The target was a ribosome-associated protein of the HPF/RaiA family from Pseudomonadota: MQIQVNTDNTIAGREDVVRFVETVLESKLGPVSGQITRIEVHLQDQNAEKSGPDDKRCMVEARLEGRQPVTATNTADTIQSAVTGAVDKMRNILDRELGKQRARR

The starting binder was a nanobody (VHH): QLQLVESGGGLVQAGGSLRLSCTASGSAVLMGWFRQGPGKEREFVAVIAVRNGTTYYVDSVKGRFTISRDNAKNTLYLQMNSLKSEDTAVYYCAALVRVNGRSVMYWGKGTRVTVSS

Predicted starting complex, target first:
Amino acid sequence: MQIQVNTDNTIAGREDVVRFVETVLESKLGPVSGQITRIEVHLQDQNAEKSGPDDKRCMVEARLEGRQPVTATNTADTIQSAVTGAVDKMRNILDRELGKQRARR
Amino acid sequence: QLQLVESGGGLVQAGGSLRLSCTASGSAVLMGWFRQGPGKEREFVAVIAVRNGTTYYVDSVKGRFTISRDNAKNTLYLQMNSLKSEDTAVYYCAALVRVNGRSVMYWGKGTRVTVSS
């Protein structure tokens, strides 16, 4: 599966963040990646310009063979929680979609 | 072709401590530990960026587990304190390597950790 990670300029340590996201995607989605053609990830920090509670948003879009894309979003105080939560939600969506296909009704 | 050799797994009582080690045969941009519990899928535990030592932890192990790396020995560690039965799993060392503009993930064979009550 091809992976694209998009961060805006408000996310500190962009290279490390991209690598972290890739490890989570490969670990969690790799086992079900047979029908995934592309994963896009968008990361943003909604309050990066002011000192205050950080609100990290992660959106994951998976493009599937022969199906419409699916999307999952998570917001958390940290990048790792925003990412892992969004990827976990995406895995749940894919399990349902792939489960339907394997049932072949 | 990165080789990862884990050690340090075993049986430990709840509340105890254990230290995992992983020696790498080459360079990576990020290294870490993943685990797979009985009947569960492999999950992220902790990672460390090789360039600057930035760490990320799954929430359930924060304050109990510490990831570290000895650059001179090219060795990754996971110090696990205050162990719980839910920490029972096979722990895998993992490394992310950049090859020709792509990221490639390498895995160790795993070391078993069993936490008994």

Residues are numbered sequentially along each chain, not by an antibody scheme. The site was mostly helical, comprising the target's surface from Glu15 to Lys28 and a neighbouring patch around Gln80, Ser81 and Thr84. Phe20 and Thr23 offered surface for nonpolar packing, flanked by the charged Glu15, Asp16, Arg19, Glu22 and Glu26. All structures and outcomes were computed rather than measured, with each effect judged by comparing predicted interfaces.

M105L, in the binder's CDR3, was predicted to be beneficial for binding relative to the starting design. Methionine had rested against target Thr23, whereas leucine also reached Glu26 and Ser27. Elsewhere, binder Thr54 came to lie against target Asp16. The branched side chain apparently fitted this stretch of helix more fully, and the variant became the working design.

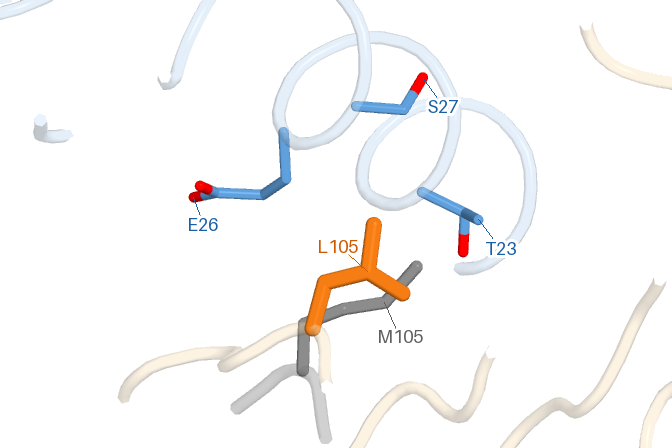
M105L beside target Thr23, Glu26 and Ser27, with the old side chain in gray, the new one in orange and target residues in blue. The close-ups each come from a single predicted structure, whose polar contacts are dashed; some don't hold up in repeat predictions, and the text doesn't count them.

The V29Y design was expected to bind far worse than the working design. Val29, in CDR1, had packed against target Arg19, and with tyrosine there the nanobody could not be placed reliably on the target. The ring may have been too large for the space beside the arginine. Valine was kept.

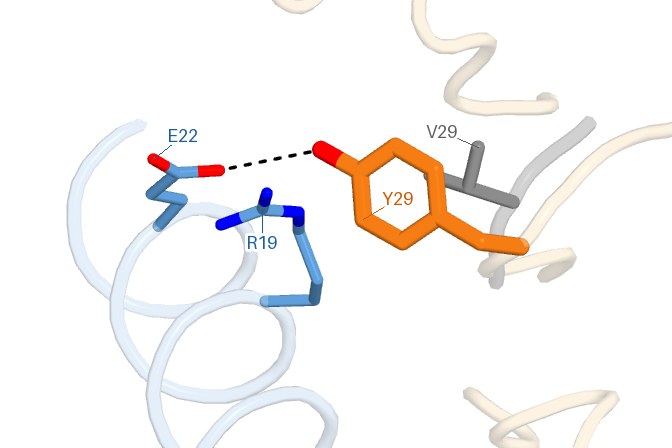
V29Y with target Arg19 and Glu22.

According to the model, Y56N greatly diminished binding. Binder Tyr56, just past CDR2, had lain against target Phe20 and Gln80, spanning the two parts of the site. Asparagine gave no dependable complex, plausibly because a short amide could not replace the broad face of an aromatic ring.

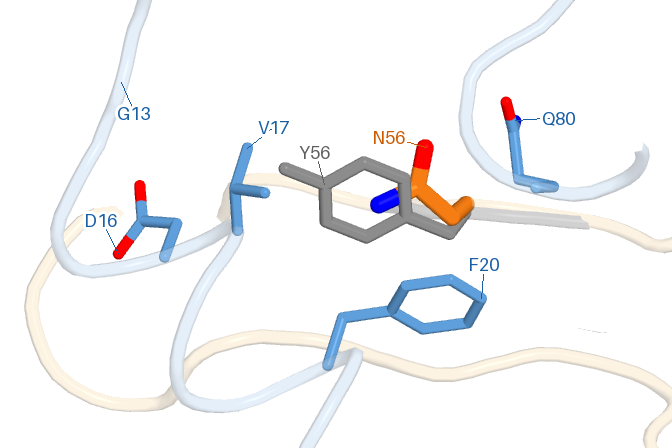
Y56N laid onto the earlier design's pose, with target Asp16, Val17, Phe20 and Gln80.

L105T was predicted to be strongly detrimental relative to the working design. Binder Leu105 had covered target Thr23, Glu26 and Ser27, but threonine left the binding mode uncertain. Although also branched, threonine is shorter and more polar, and probably could not cover the same surface.

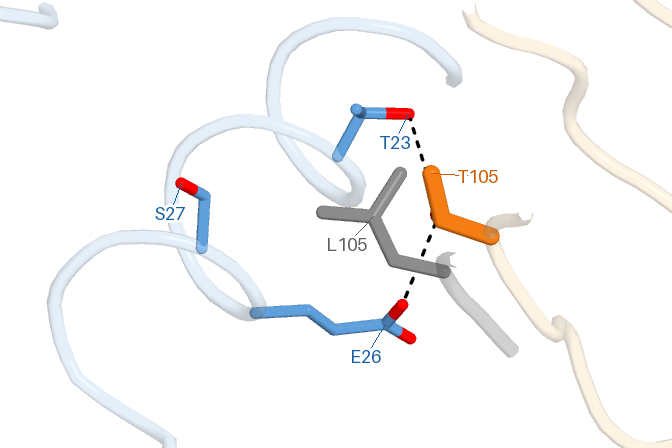
L105T with target Thr23, Glu26 and Ser27.

With V47D, computed binding was much poorer. Binder Val47, at the approach to CDR2, had touched the ring of target Phe20, and no trustworthy arrangement emerged for the aspartate. Burying a carboxylate against a phenyl ring would strip away its water without supplying a polar partner, a likely reason for the loss.

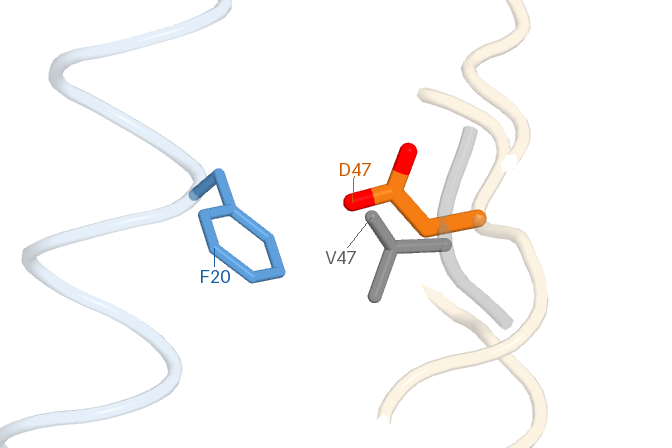
V47D with target Phe20.

The model indicated that T54P sharply weakened binding. In the working design, Thr54 of CDR2 both packed against target Asp16 and formed a hydrogen bond to it. The proline design had no well-defined placement. Proline lacks both a hydroxyl and a backbone NH, and it restricts the chain, so either lost hydrogen bonding or an altered loop could have been responsible.

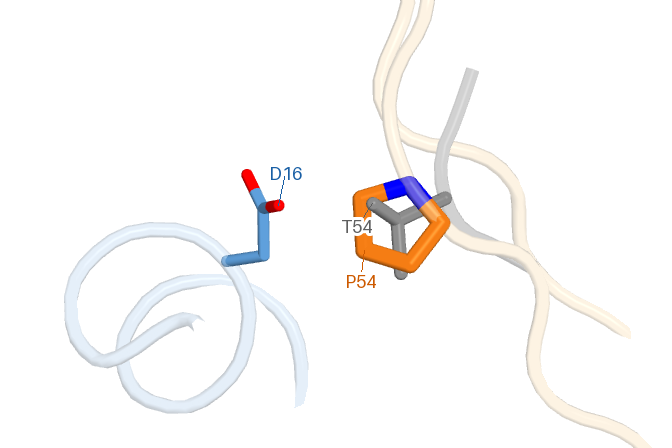
T54P laid onto the earlier design's pose, with target Asp16.

V47K was expected to be highly unfavourable for binding. It replaced the binder valine next to target Phe20 with a long cationic side chain, and the complex could no longer be modelled with confidence. Since charges of both signs had fared badly, the position seemed to need a compact, nonpolar residue.

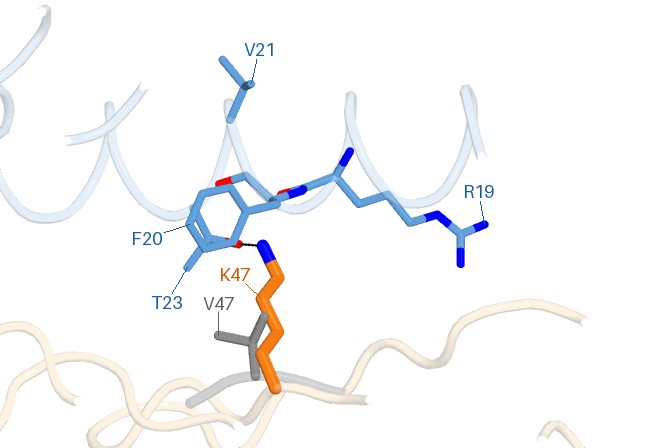
V47K with target Arg19, Phe20, Val21 and Thr23.

The Y56T design bound far less well in the prediction. The binder lost the ring that had met target Phe20 and Gln80, and its orientation became unclear. Threonine retained a hydroxyl, which suggested that this group could not stand in for tyrosine without the reach and surface of the ring.

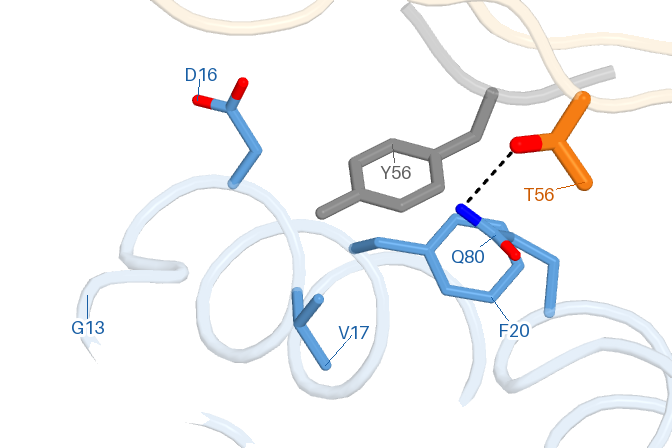
Y56T with target Asp16, Val17, Phe20 and Gln80.

By the model's estimate, L30E greatly reduced binding. Leu30, in CDR1, had nestled against target Arg19 and Thr23. Glutamate could in principle pair with the arginine, but no convincing complex was obtained. Arginine also presents a hydrocarbon stem, and this part of the site probably served mainly as a surface for nonpolar packing.

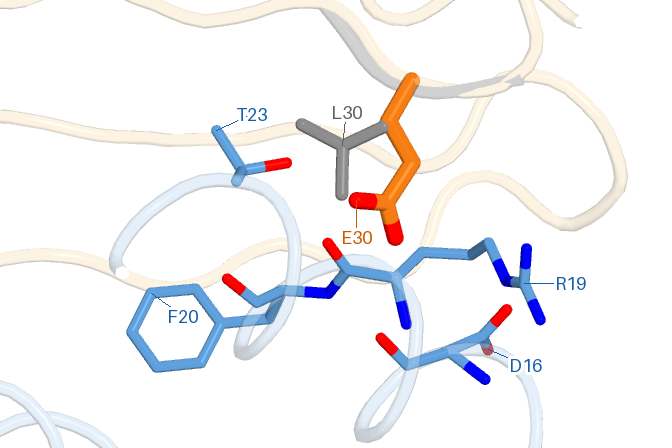
L30E laid onto the earlier design's pose, with target Asp16, Arg19, Phe20 and Thr23.

R51W was predicted to be very damaging to binding. Arg51, in CDR2, had formed a salt bridge with target Asp16 in the starting design and with Glu15 in the working design. Tryptophan left the interface unresolved. A bulky, neutral ring was presumably a poor partner for this acidic end of the helix.

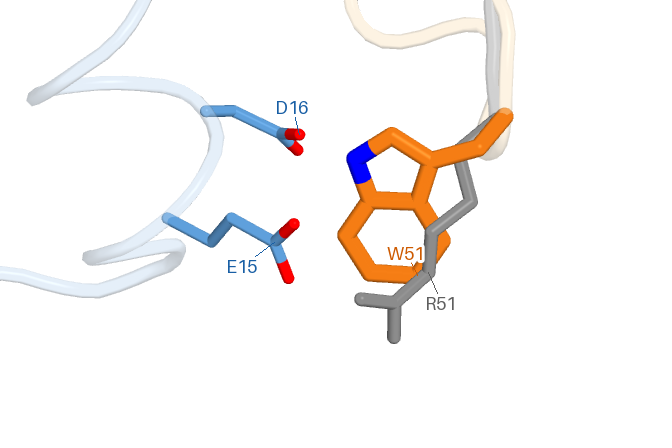
R51W laid onto the earlier design's pose, with target Glu15 and Asp16.

For the Y56V design, modelled binding fell far below that of the working design. Valine offered a nonpolar replacement for the binder tyrosine against target Phe20 and Gln80, yet gave no reliable binding mode. Taken with asparagine and threonine, it implied that a small side chain was insufficient here whatever its polarity.

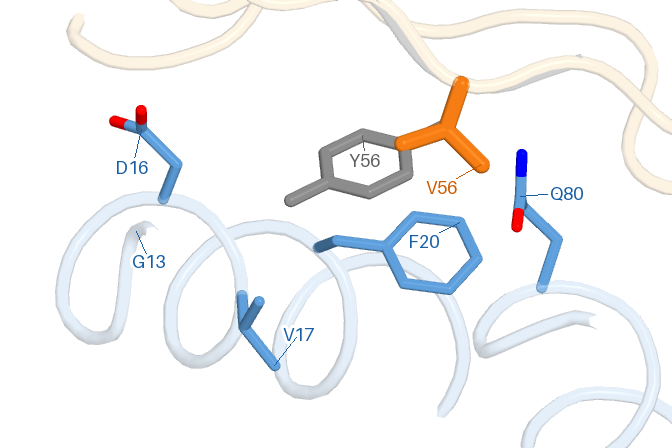
Y56V laid onto the earlier design's pose, with target Asp16, Val17, Phe20 and Gln80.

The model suggested that R51K severely diminished binding. Lysine preserved the positive charge with which binder Arg51 had engaged target Glu15, but the nanobody's position was again in doubt. Charge alone therefore seemed inadequate, and the longer reach or forked hydrogen-bonding group of arginine may have mattered.

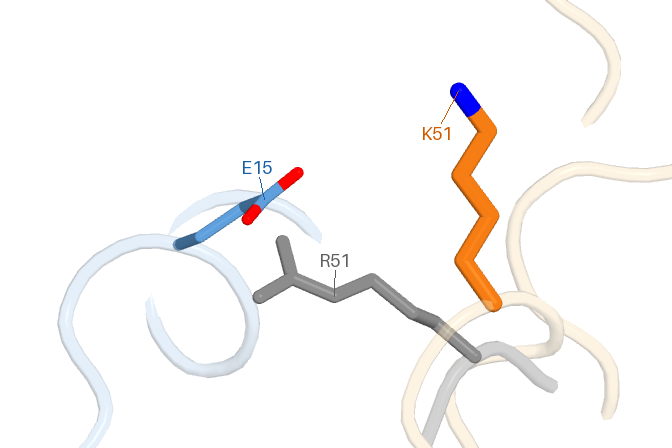
R51K with target Glu15.

N52D was computed to be strongly detrimental to binding. Asn52, in CDR2, had made a hydrogen bond to target Asp16, and the aspartate design yielded no credible complex. The substitution kept nearly the same shape while replacing a hydrogen-bond donor with a negative charge, which probably repelled the target's carboxylate.

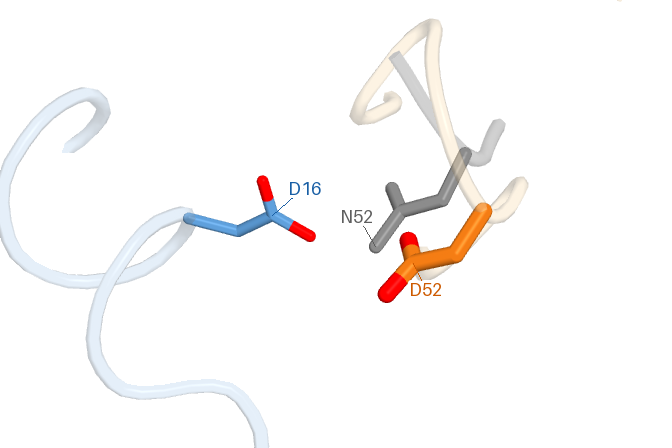
N52D with target Asp16.

The L96H design was expected to bind much more weakly. Leu96, in CDR3, had leaned on target Arg19. Histidine kept that contact and added hydrogen bonds to the Arg19 backbone and to Thr23, but the nanobody shifted on the target. Binder Glu41 gained packing and a salt bridge with target Arg91, and binder Phe44 met target Thr84. Meanwhile binder Leu30 left target Thr23, and CDR2 lost both the Arg51 salt bridge to Glu15 and the Asn52 hydrogen bond to Asp16. The new interactions apparently did not repay those given up, and leucine was retained.

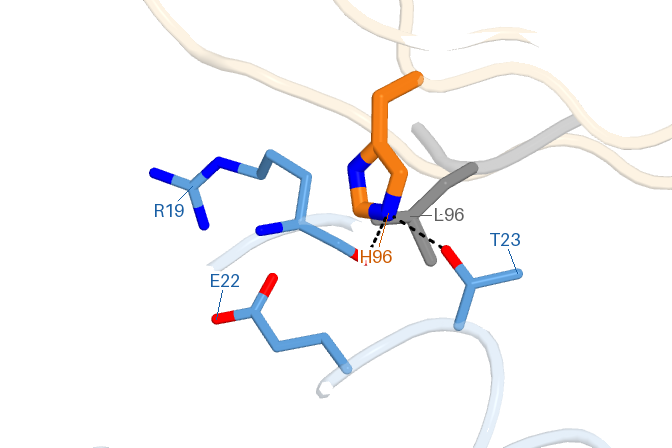
L96H with target Arg19, Glu22 and Thr23.

According to the model, L105N greatly impaired binding. Asparagine resembles leucine in outline, but in place of the binder's packing on target Thr23, Glu26 and Ser27 it gave no settled interface. Together with the threonine result, this pointed to a need for hydrocarbon surface, even though the target residues opposite were polar.

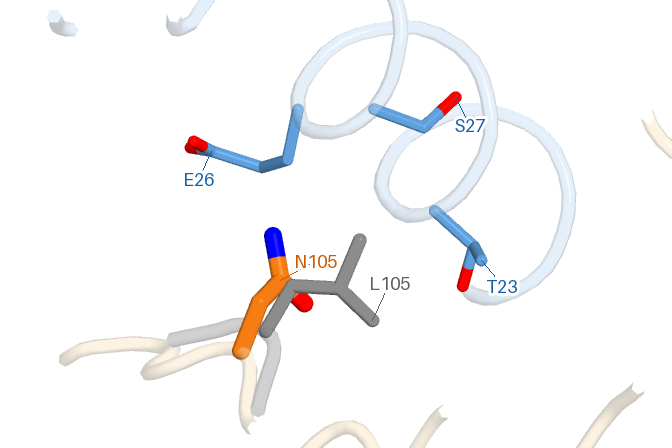
L105N laid onto the earlier design's pose, with target Thr23, Glu26 and Ser27.

A49K was predicted to be highly unfavourable relative to the working design. Ala49, in CDR2, had sat against target Asp16. Despite its complementary charge, lysine produced no dependable placement. A position where a methyl group already reached the target may simply have had no room for a long side chain.

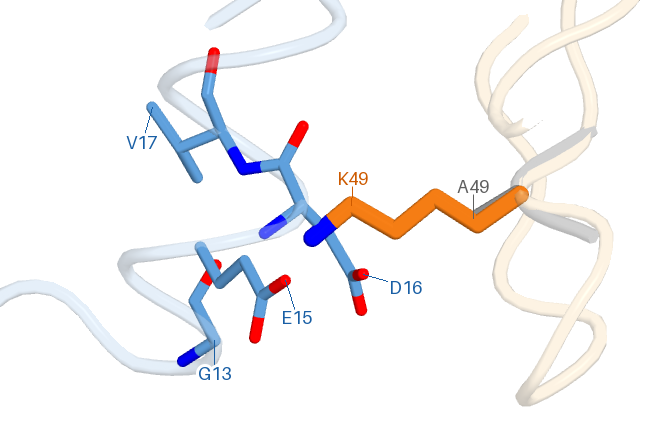
A49K laid onto the earlier design's pose, with target Gly13, Glu15, Asp16 and Val17.

With R51L, computed binding was far worse. The salt bridge from binder Arg51 to target Glu15 disappeared, and leucine made no persistent contact with the target. As with tryptophan and lysine, the loss was consistent with a role for the guanidinium group itself.

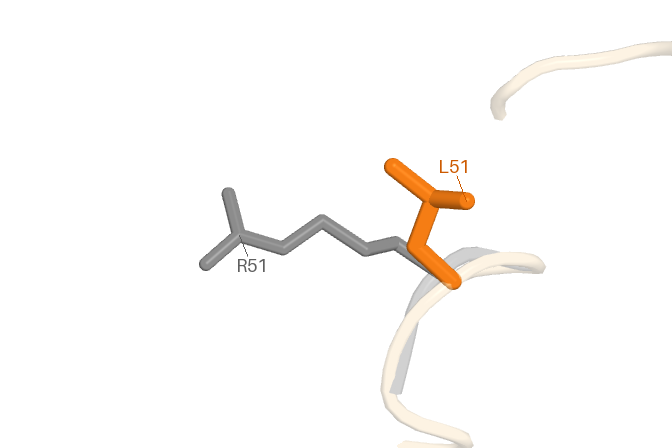
R51L, with the old binder laid onto the new pose and no target residue close enough to be drawn.

The model indicated that N52S enhanced binding. Like the asparagine it replaced, binder Ser52 formed a hydrogen bond to target Asp16, so that contact alone did not explain the gain. Serine, unlike aspartate, remained a neutral donor, and its smaller size may have let CDR2 fit more comfortably. The substitution was carried into the working design.

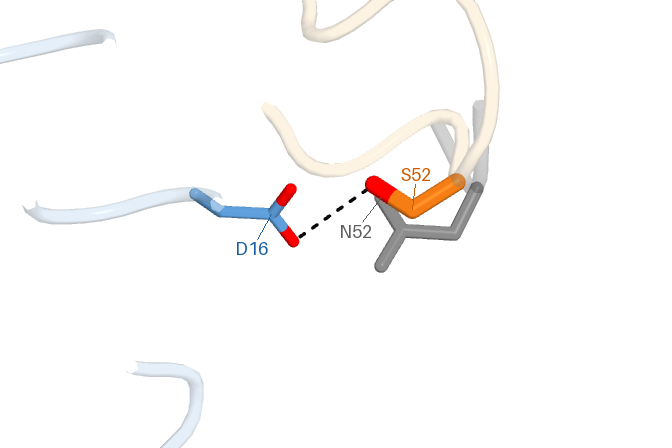
N52S with target Asp16.

The best design thus combined M105L and N52S, and was predicted to bind far better than the starting nanobody: QLQLVESGGGLVQAGGSLRLSCTASGSAVLMGWFRQGPGKEREFVAVIAVRSGTTYYVDSVKGRFTISRDNAKNTLYLQMNSLKSEDTAVYYCAALVRVNGRSVLYWGKGTRVTVSS

Its interface was modelled with confidence. Binder Tyr56 now also packed against target Asp16 and formed a hydrogen bond to the backbone of Val17. Binder Arg98 made a salt bridge with target Glu22 while remaining close to the like-charged Arg19. Binder Arg51 no longer showed a steady target contact, so its salt bridge may not have been the whole reason for its earlier importance.

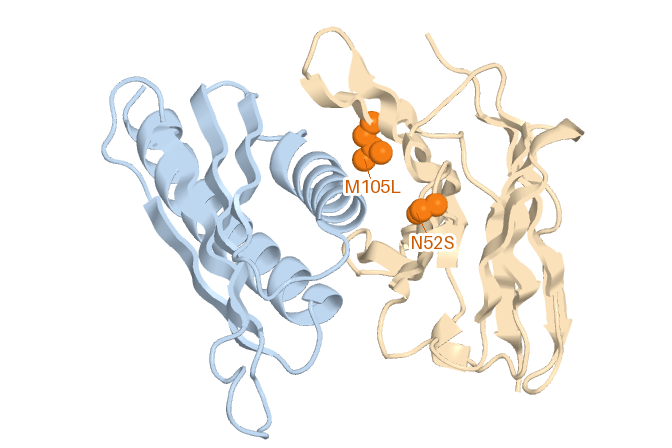
The whole final complex, with the target in pale blue, the binder in pale orange and the side chains changed by M105L and N52S as orange spheres.

For this target, the predictions favoured a binder that laid nonpolar side chains along the helix and met its acidic end with hydrogen-bond donors. Target Phe20 was best served by a large aromatic residue at binder position 56 and a compact aliphatic one at 47. Target Arg19 suited the aliphatic Val29, Leu30 and Leu96 of the binder, and the surface of target Thr23, Glu26 and Ser27 suited leucine at 105. Near target Glu15 and Asp16, the preferred CDR2 had small hydroxyl residues at 52 and 54, alanine at 49 and arginine at 51. Binder Phe34, Glu41, Phe44, Asp59, Arg98, Ser103 and Trp107 also contacted the target, but were never varied. The predictions disfavoured charged or polar residues at the aliphatic positions, added bulk at 29 or 49, a small side chain at 56, proline at 54 and a negative charge facing target Asp16.